# Shaping a nanobody against a blue copper domain

A tyrosine in a loop near the start of the chain offers a broad aromatic ring to a small patch of otherwise aliphatic, glycine and charged residues. The patch belongs to the target, a blue (type 1) copper domain-containing protein from Streptomycetaceae, of which the sequence below may be a single domain.

Target sequence: MTVTETEYGLKLSRSSFTPGTYTFVADNAGHITHALSIDGPGVEDARTKDIQGGQMAPLTVTLKKGTYDLYCPVPGHKALGMDKRIEVG

Starting nanobody (VHH): QVQLVESGGGMVQPGGSLRLSCAASGFTFSRSAMHWVRRAPGKGPEWVSTIEGRGGTPSYADSVEGRFTISRDNAKNTLYLQMNSLKPEDTALYYCAKKKDDDYTVSGAYWGQGTQVTVSS

Here is the predicted structure of the unmutated complex.
């Protein structure tokens, strides 16, 4: 599944999740450096490397039932809108 | 109907100062974090600074910390950026920005039209 990154937004390729192991492909469709972090139950330090414009990076995590935060950890980007919350049921 | 209108840009010499303003309407300004973003010629947008709705410690990009000061006046729905010790590298179109309310699968930001700052000798 894909997380498309722009300045300054995220677009998820799907909106519903069940518990399981997922590979999130962070696709930097923007012009500046981005990355993808995932925080939530049972996920620690899950972050891609920095991704230059036009590049991609994968991030594989195992999701449990609960709420997860997907965001760009580059300073200022989360607050500007590179932030998406998902529910895993 | 979010509207953001920047003003106060202009031409200055290196070492000079400018104060930018952003008039905001169409949302609850005092509850919203506000940001400055700039776009230099031939480059993508660069985050400059953020200030939370009710104040708190502002944050700055490394390239401007110590020289720029973000502030807000919630009674006037206005965001400010005081820019001191300006360098040619600060030449850019400056935008104020606000995070959008999220769509189901999409997030993003509103931007104003921008105000041009040109630093040249």
């Amino acid at each position: 599944m894909t997380v498309t990154e722009t300045e300054y937004g995220l677009k998820l390729s799907r909106s519903s999740f069940t518990p399981g192991t997922y590979t999130f492909v962070a696709d930097n469709a923007g012009h500046i450096t981005h990355a993808l972090s995932i925080d939530g139950p049972g996920v620690e330090d899950a972050r891609t490397k920095d991704i230059q414009g036009g590049q991609m990076a994968p991030l594989t995590v195992t999701l449990k039932k609960g709420t997860y935060d997907l965001y760009c950890p580059v300073p200022g980007h989360k607050a500007l809108g590179m932030d998406k919350r998902i529910e895993v049921g | 109907q979010v509207q953001l209108v920047e003003s106060g840009g202009g031409m200055v010499q290196p070492g000079g100062s400018l104060r930018l303003s952003c008039a905001a309407s169409g949302f609850t300004f005092s509850r919203s974090a506000m940001h400055w973003v700039r776009r230099a010629p031939g480059k993508g947008p660069e985050w400059v600074s953020t200030i939370e709705g009710r104040g708190g410690t502002p944050s700055y990009a490394d390239s401007v910390e110590g020289r720029f000061t973000i502030s807000r006046d919630n009674a006037k729905n206005t965001l400010y950026l005081q820019m001191n010790s300006l360098k040619p590298e600060d030449t850019a179109l400056y935008y104020c920005a606000k995070k959008k309310d999220d769509d189901y699968t999409v997030s993003g930001a509103y931007w104003g039209q921008g105000t041009q700052v040109t630093v040249s000798s």

All structures were generated by a model, and all effects on binding were predicted from them, not measured. Numbering runs sequentially along each chain, without an antibody scheme. Each design was made from the best one so far, called the template, and compared with it. Substitutions always refer to the nanobody.

## Along the CDR3 loop

Design 1 placed two large aromatic side chains late in CDR3 with Gly108Tyr/Ala109Trp. The starting nanobody had no reliable placement on the target, so the old residues had no assignable contacts. The design ranked worse. Its placement was also uncertain, leaving no structural explanation.

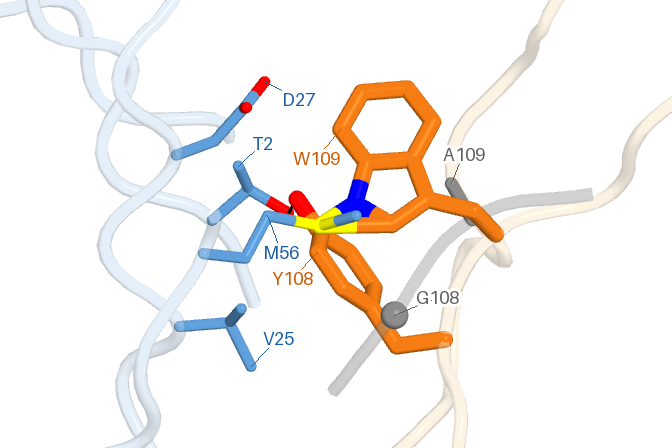
Gly108Tyr/Ala109Trp near target Thr2, Val25, Asp27 and Met56, with the old binder laid onto the new pose (old side chains gray, new ones orange, target residues blue). In every panel, a dashed line is a polar contact in that particular model; only those that persist from model to model count as bonds in the text.

Design 2, Asp103Ile/Tyr104Phe/Ser107Tyr, made the middle of CDR3 more hydrophobic at positions with no known partners. Predicted affinity decreased. No dependable binding mode emerged, and the starting sequence remained the template.

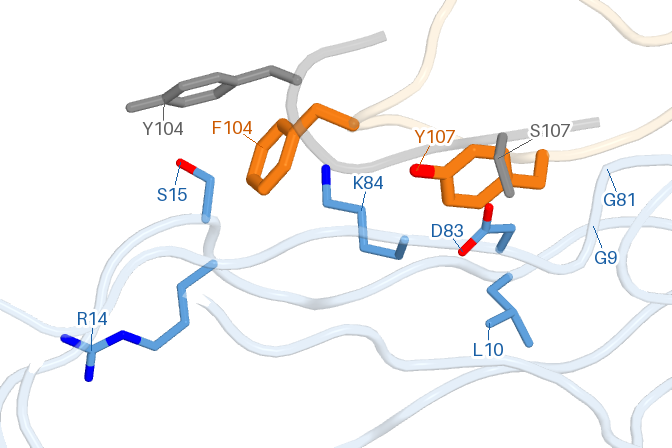
Ser107Tyr and Tyr104Phe with target residues including Gly9, Leu10, Arg14, Asp83 and Lys84.

In design 3, Lys99Ser/Asp102Asn/Ser107Trp removed two charges and added an indole ring, again where the old contacts were undefined. The combination was predicted to be deleterious, and the model was too uncertain to show why.

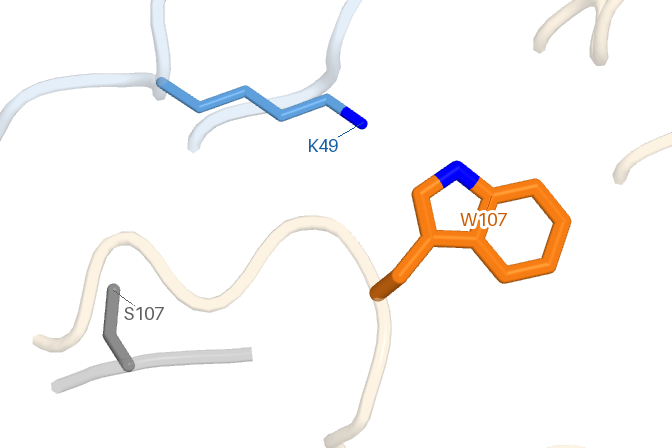
Ser107Trp and target Lys49, with the old binder laid onto the new pose.

Design 4 carried Lys99Arg/Ala109Pro, changing two CDR3 residues that likewise had no established partners. It ranked far better and became the template. The nanobody now had a defined position: its Arg99 formed a salt bridge with target Asp83, donated a hydrogen bond to the backbone of target Lys78, and lay against target Leu80 and Gly81. Its Pro109 rested on the loop tyrosine, target Tyr8.

Arginine keeps lysine's charge, but its flat guanidinium group can donate hydrogen bonds in several directions, which probably suits a site offering both a carboxylate and a backbone carbonyl. Proline may also have stiffened the loop. Because the substitutions arrived together, their contributions could not be separated.

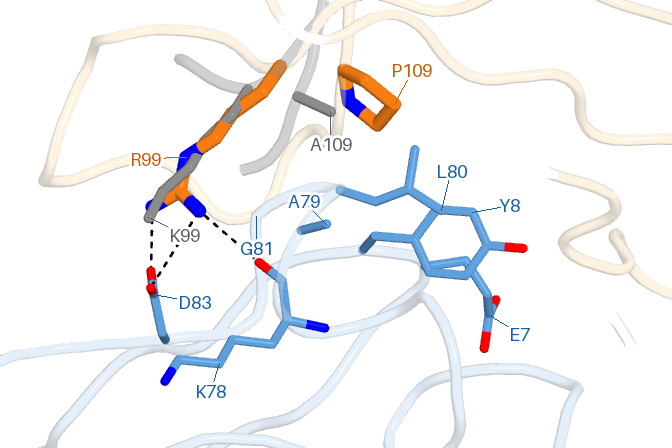
Lys99Arg/Ala109Pro with target Glu7, Tyr8, Lys78 to Gly81, and Asp83.

Design 5 introduced Asp103Tyr/Ser107Ala/Gly108Tyr. In the template, Asp103 made a backbone hydrogen bond to target Lys84, Ser107 had no lasting contact, and Gly108 grazed target Glu7 and Tyr8. The modelled interaction got much weaker, and the nanobody lost its defined position. A tyrosine may not fit where glycine lay so close to the target, and removing an acid near a lysine may have added to the cost.

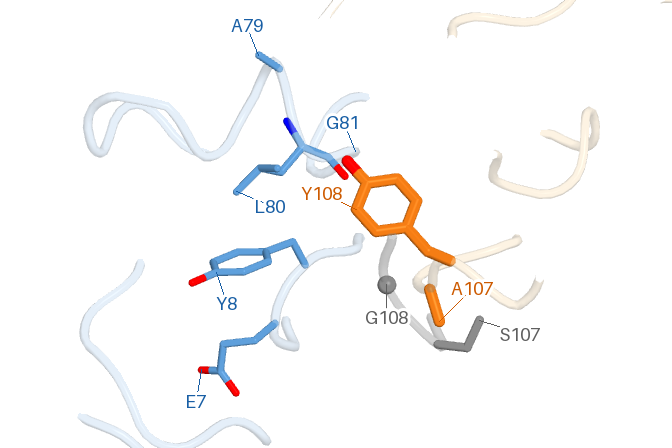
Gly108Tyr and Ser107Ala with target Glu7, Tyr8, Ala79, Leu80 and Gly81.

## The base of CDR3 and its neighbors in CDR1 and CDR2

Design 6 was Ala97Tyr/Asp102Ser. The nanobody's Ala97 only just reached target Leu80, while its Asp102 had no regular partner. Predicted affinity increased, and both substitutions joined Arg99 and Pro109 in the template.

The new Tyr97 packed against target Tyr8 and Leu80 and hydrogen-bonded to the Leu80 backbone, whereas Ser102 made no consistent contact. The tyrosine is therefore the likelier contributor, plausibly filling space that alanine left empty, although it was not tested alone. The gain came despite the loss of two contacts elsewhere, those of nanobody Val106 with target Lys11 and nanobody Pro109 with target Tyr8.

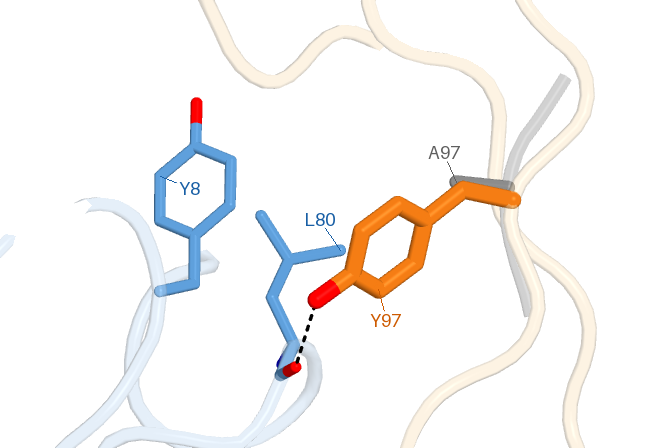
Ala97Tyr with target Tyr8 and Leu80.

Design 7, Tyr97Val/Arg99Tyr, replaced both the ring lying against target Tyr8 and Leu80 and the arginine linking target Lys78 and Asp83. It ranked far worse, with no trustworthy placement. Valine probably could not span the same gap, and a neutral tyrosine cannot form a salt bridge.

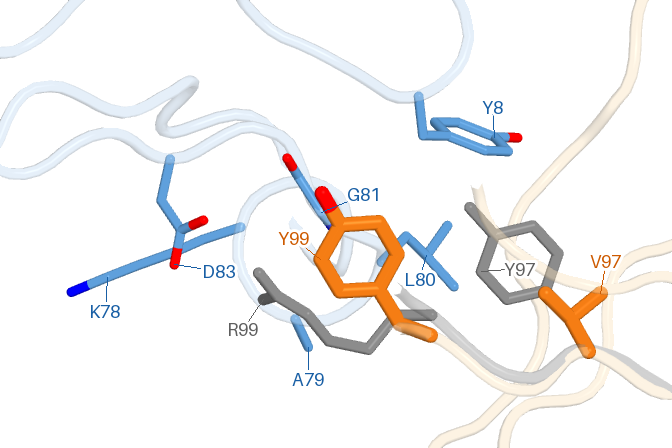
Tyr97Val/Arg99Tyr laid onto the template's pose, with target Tyr8, Lys78, Leu80 and Asp83.

Design 8 changed the same contact residues with Tyr97Trp/Arg99Lys, keeping an aromatic ring for target Tyr8 and a positive charge for target Asp83. The pair was predicted to be very harmful, and the binding mode became uncertain. Chemical class was apparently not enough: tryptophan is bulkier and lacks tyrosine's hydroxyl, while lysine is less able than arginine to engage separated acceptors.

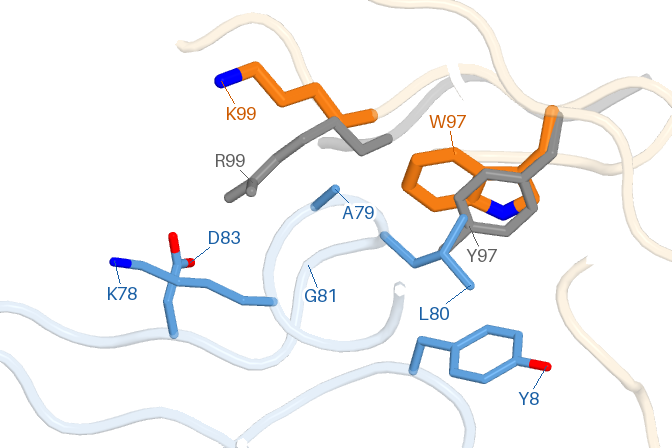
Tyr97Trp/Arg99Lys laid onto the template's pose, beside target Tyr8, Lys78, Leu80 and Asp83.

Design 9, His35Val/Tyr97Val/Arg99His, extended the changes to CDR1, where His35 sat against target Ala79 and Leu80. All three old residues touched that leucine. Predicted affinity fell sharply, and no new contacts could be assigned. Three shorter side chains would probably leave the target's helix poorly covered.

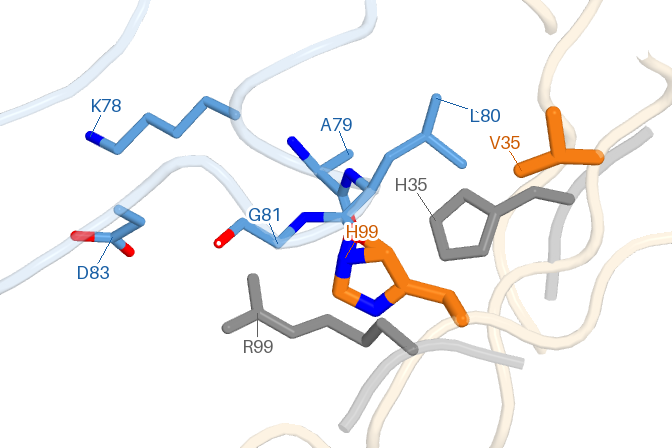
Arg99His and His35Val with target Lys78 to Gly81 and Asp83.

Design 10 kept the arginine and used His35Leu/Tyr97Met, replacing two rings around target Leu80 with nonaromatic, hydrophobic side chains. The modelled interaction became far weaker and had no settled geometry. This suggests that Arg99 could not hold the interface regardless of its neighbors, and that ring shape or hydrogen bonding mattered beyond simple hydrophobicity.

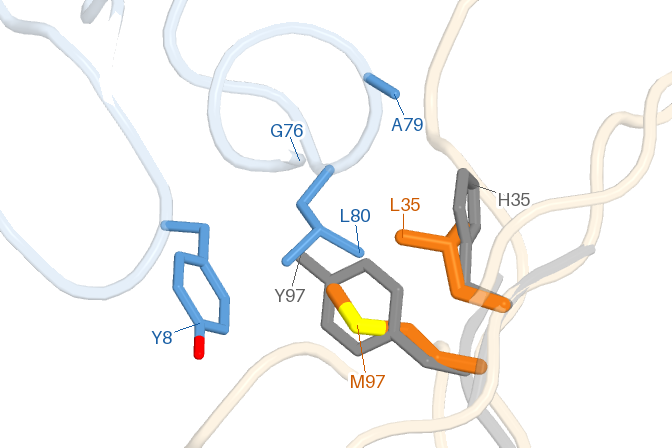
His35Leu/Tyr97Met laid onto the template's pose, with target Tyr8, Gly76, Ala79 and Leu80.

With Tyr97Leu/Arg99Asp, design 11 exchanged the ring next to target Tyr8 and reversed the charge facing target Asp83. It was predicted to be strongly deleterious. The nanobody could not be placed reliably, plausibly because two acids would repel where the salt bridge had been, while leucine could not supply tyrosine's hydrogen bond.

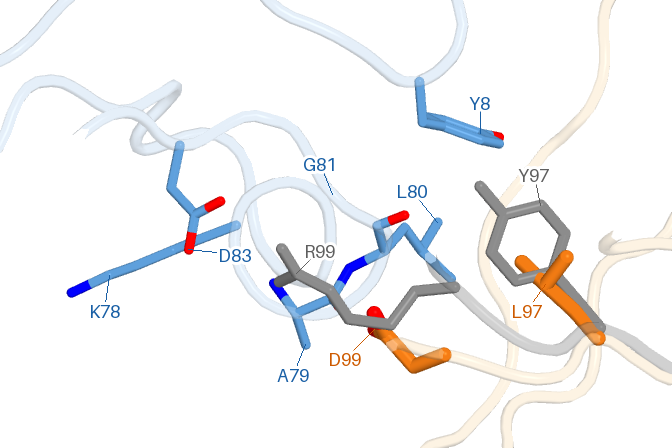
Tyr97Leu/Arg99Asp laid onto the template's pose, near target Tyr8, Lys78, Leu80 and Asp83.

Design 12 combined His35Tyr/Thr50Asn/Tyr97Trp. Thr50, in CDR2, brushed target Ala79, and the other two residues flanked target Leu80. This design ranked far below the template and gave no clear binding mode, even with Arg99 present. Enlarging two rings around the same leucine may have overcrowded it.

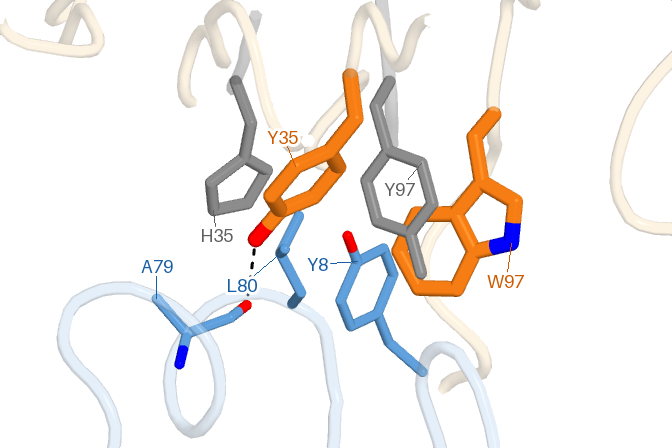
Tyr97Trp and His35Tyr with target Tyr8, Ala79 and Leu80.

Design 13, Thr50Asp/Tyr97Ala/Arg99Lys, put an acid at the light contact with target Ala79 and restored the starting residues opposite target Tyr8, Leu80 and Asp83. Predicted affinity decreased greatly, and the placement was lost. Since Ala97 had been compatible with a defined interface in design 4, that loss more likely reflected the lysine, the new aspartate or both.

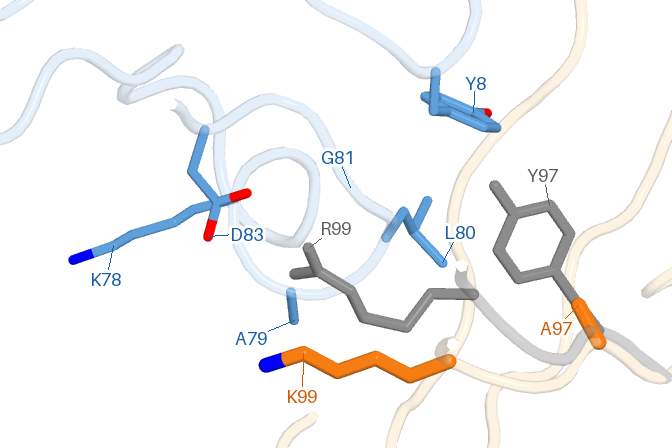
Arg99Lys and Tyr97Ala laid onto the template's pose, with target Tyr8, Lys78, Leu80 and Asp83.

Design 14 left Tyr97 in place and made His35Tyr/Arg99Leu, altering the nanobody's contacts with target Lys78 through Gly81 and with Asp83. The result was a much weaker modelled interaction with no dependable contacts. Leucine might mimic arginine's hydrocarbon stem but offers none of its polar bonds, and the larger ring at position 35 may also have fitted poorly.

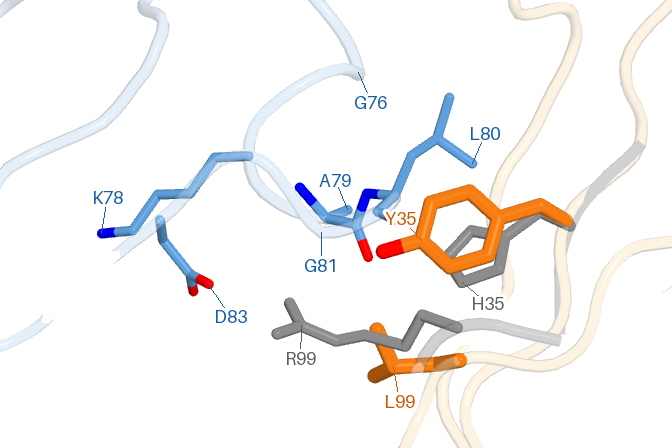
His35Tyr/Arg99Leu laid onto the template's pose, with target Gly76, Lys78 to Gly81, and Asp83.

In design 15, Tyr97Arg/Arg99His moved the arginine from the position facing target Asp83 to the one facing target Tyr8 and Leu80. It ranked much worse, and its orientation was unresolved. The charge was probably unwelcome in those hydrophobic surroundings, while histidine, short and mostly neutral, would be a poor partner for the aspartate.

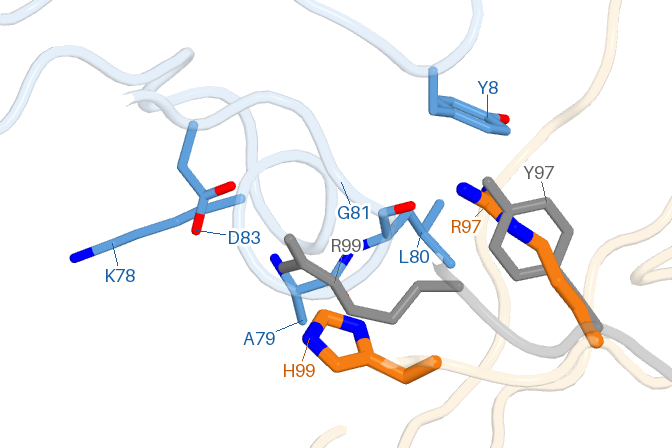
Tyr97Arg/Arg99His laid onto the template's pose, beside target Tyr8, Lys78, Leu80 and Asp83.

Design 16, Thr50Gln/Arg99Glu, changed the marginal contact with target Ala79 and the salt bridge to target Asp83, retaining nanobody His35 and Tyr97. The substitutions were predicted to be highly harmful, and no reliable complex formed in the model. Glutamate would be expected to repel the aspartate and cannot donate a hydrogen bond to a carbonyl, although the glutamine may have contributed too.

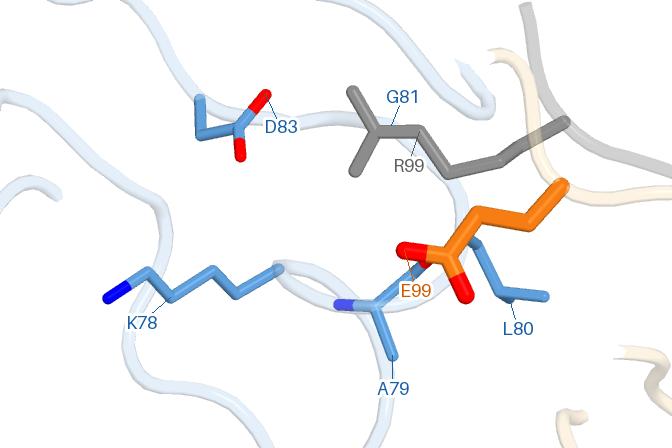
Arg99Glu laid onto the template's pose, with target Lys78 to Gly81 and Asp83.

Design 17 was Ala33Gly/Tyr97Ala/Arg99Lys. Ala33, in CDR1, had no persistent contact, while the other two residues engaged target Tyr8, the helix and Asp83. Predicted affinity dropped steeply and the placement became uncertain, so design 6 remained the template. Pro109 was still present here, which hints that arginine mattered to the gain in design 4, though the other sequence differences prevent a clean comparison.

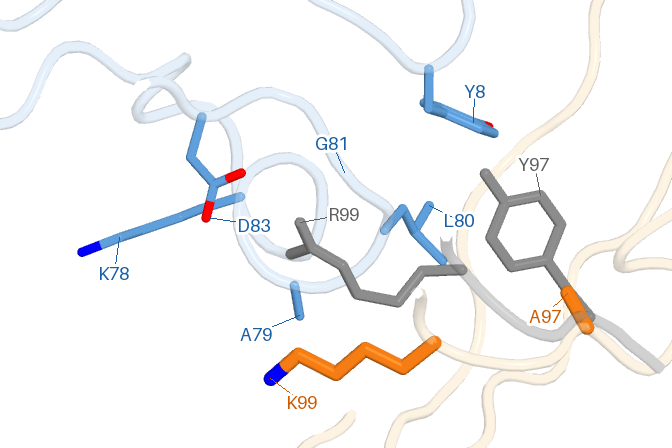
Arg99Lys and Tyr97Ala laid onto the template's pose, near target Tyr8, Lys78, Leu80 and Asp83.

## The middle of CDR3

Design 18 introduced Tyr104Asp/Thr105Asp/Val106Thr, making a stretch with no stable target contacts more polar and more acidic. It ranked better and became the template. None of the new residues touched the target consistently either, but two bonds appeared elsewhere: nanobody Arg99 hydrogen-bonded to the backbone of target Ala79, and nanobody Asp103 formed a salt bridge with target Lys84. The effect was presumably indirect, perhaps a shift in loop conformation, and cannot be assigned to any one substitution.

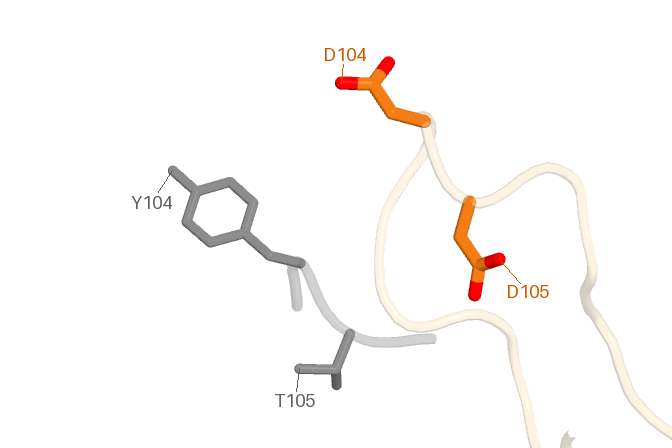
Tyr104Asp and Thr105Asp, with the old binder laid onto the new pose and no target residue close enough to be drawn.

## The whole interface

Design 18 was the best overall. It carried Ala97Tyr/Lys99Arg/Asp102Ser/Tyr104Asp/Thr105Asp/Val106Thr/Ala109Pro, ranked far better than the starting nanobody, and had a confidently predicted interface.

Final sequence: QVQLVESGGGMVQPGGSLRLSCAASGFTFSRSAMHWVRRAPGKGPEWVSTIEGRGGTPSYADSVEGRFTISRDNAKNTLYLQMNSLKPEDTALYYCYKRKDSDDDTSGPYWGQGTQVTVSS

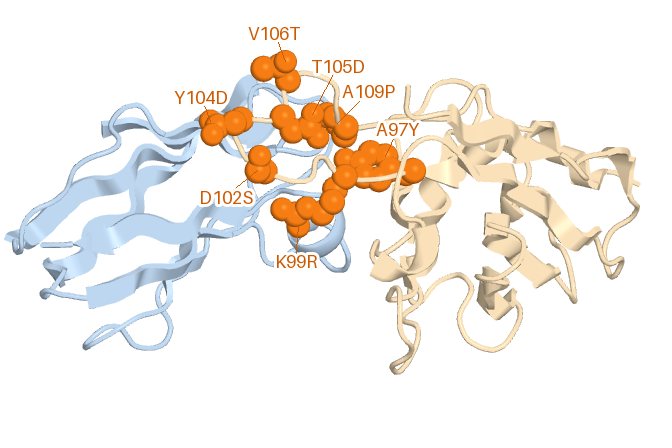
The whole final complex, with the target pale blue, the binder pale orange, and side chains that differ from the start as orange spheres.

The predictions favor a binder that surrounds target Tyr8 and Leu80 with rings and nonpolar side chains. Nanobody Tyr97 touched both, and His35 covered target Ala79 and Leu80. Framework residues, which were never varied, completed the surface: Val37 met target Tyr8 and Leu80, Pro45 met target Glu7 and Tyr8, Trp47 met target Pro75, Gly76 and Leu80, and Trp111 met target Tyr8.

Within CDR3, the predictions favor tyrosine at 97 for packing plus a hydrogen bond to the target backbone, arginine at 99 to join target Asp83 to the backbone of target Lys78 and Ala79, and aspartate at 103 opposite target Lys84. Small polar or acidic residues suit positions 104 to 106. The predictions disfavor replacing Arg99, even with lysine, exchanging the rings at 35 and 97, and adding bulky aromatics at 107 or 108. Because every design changed several residues at once, these preferences are firmer for the combinations than for any single position.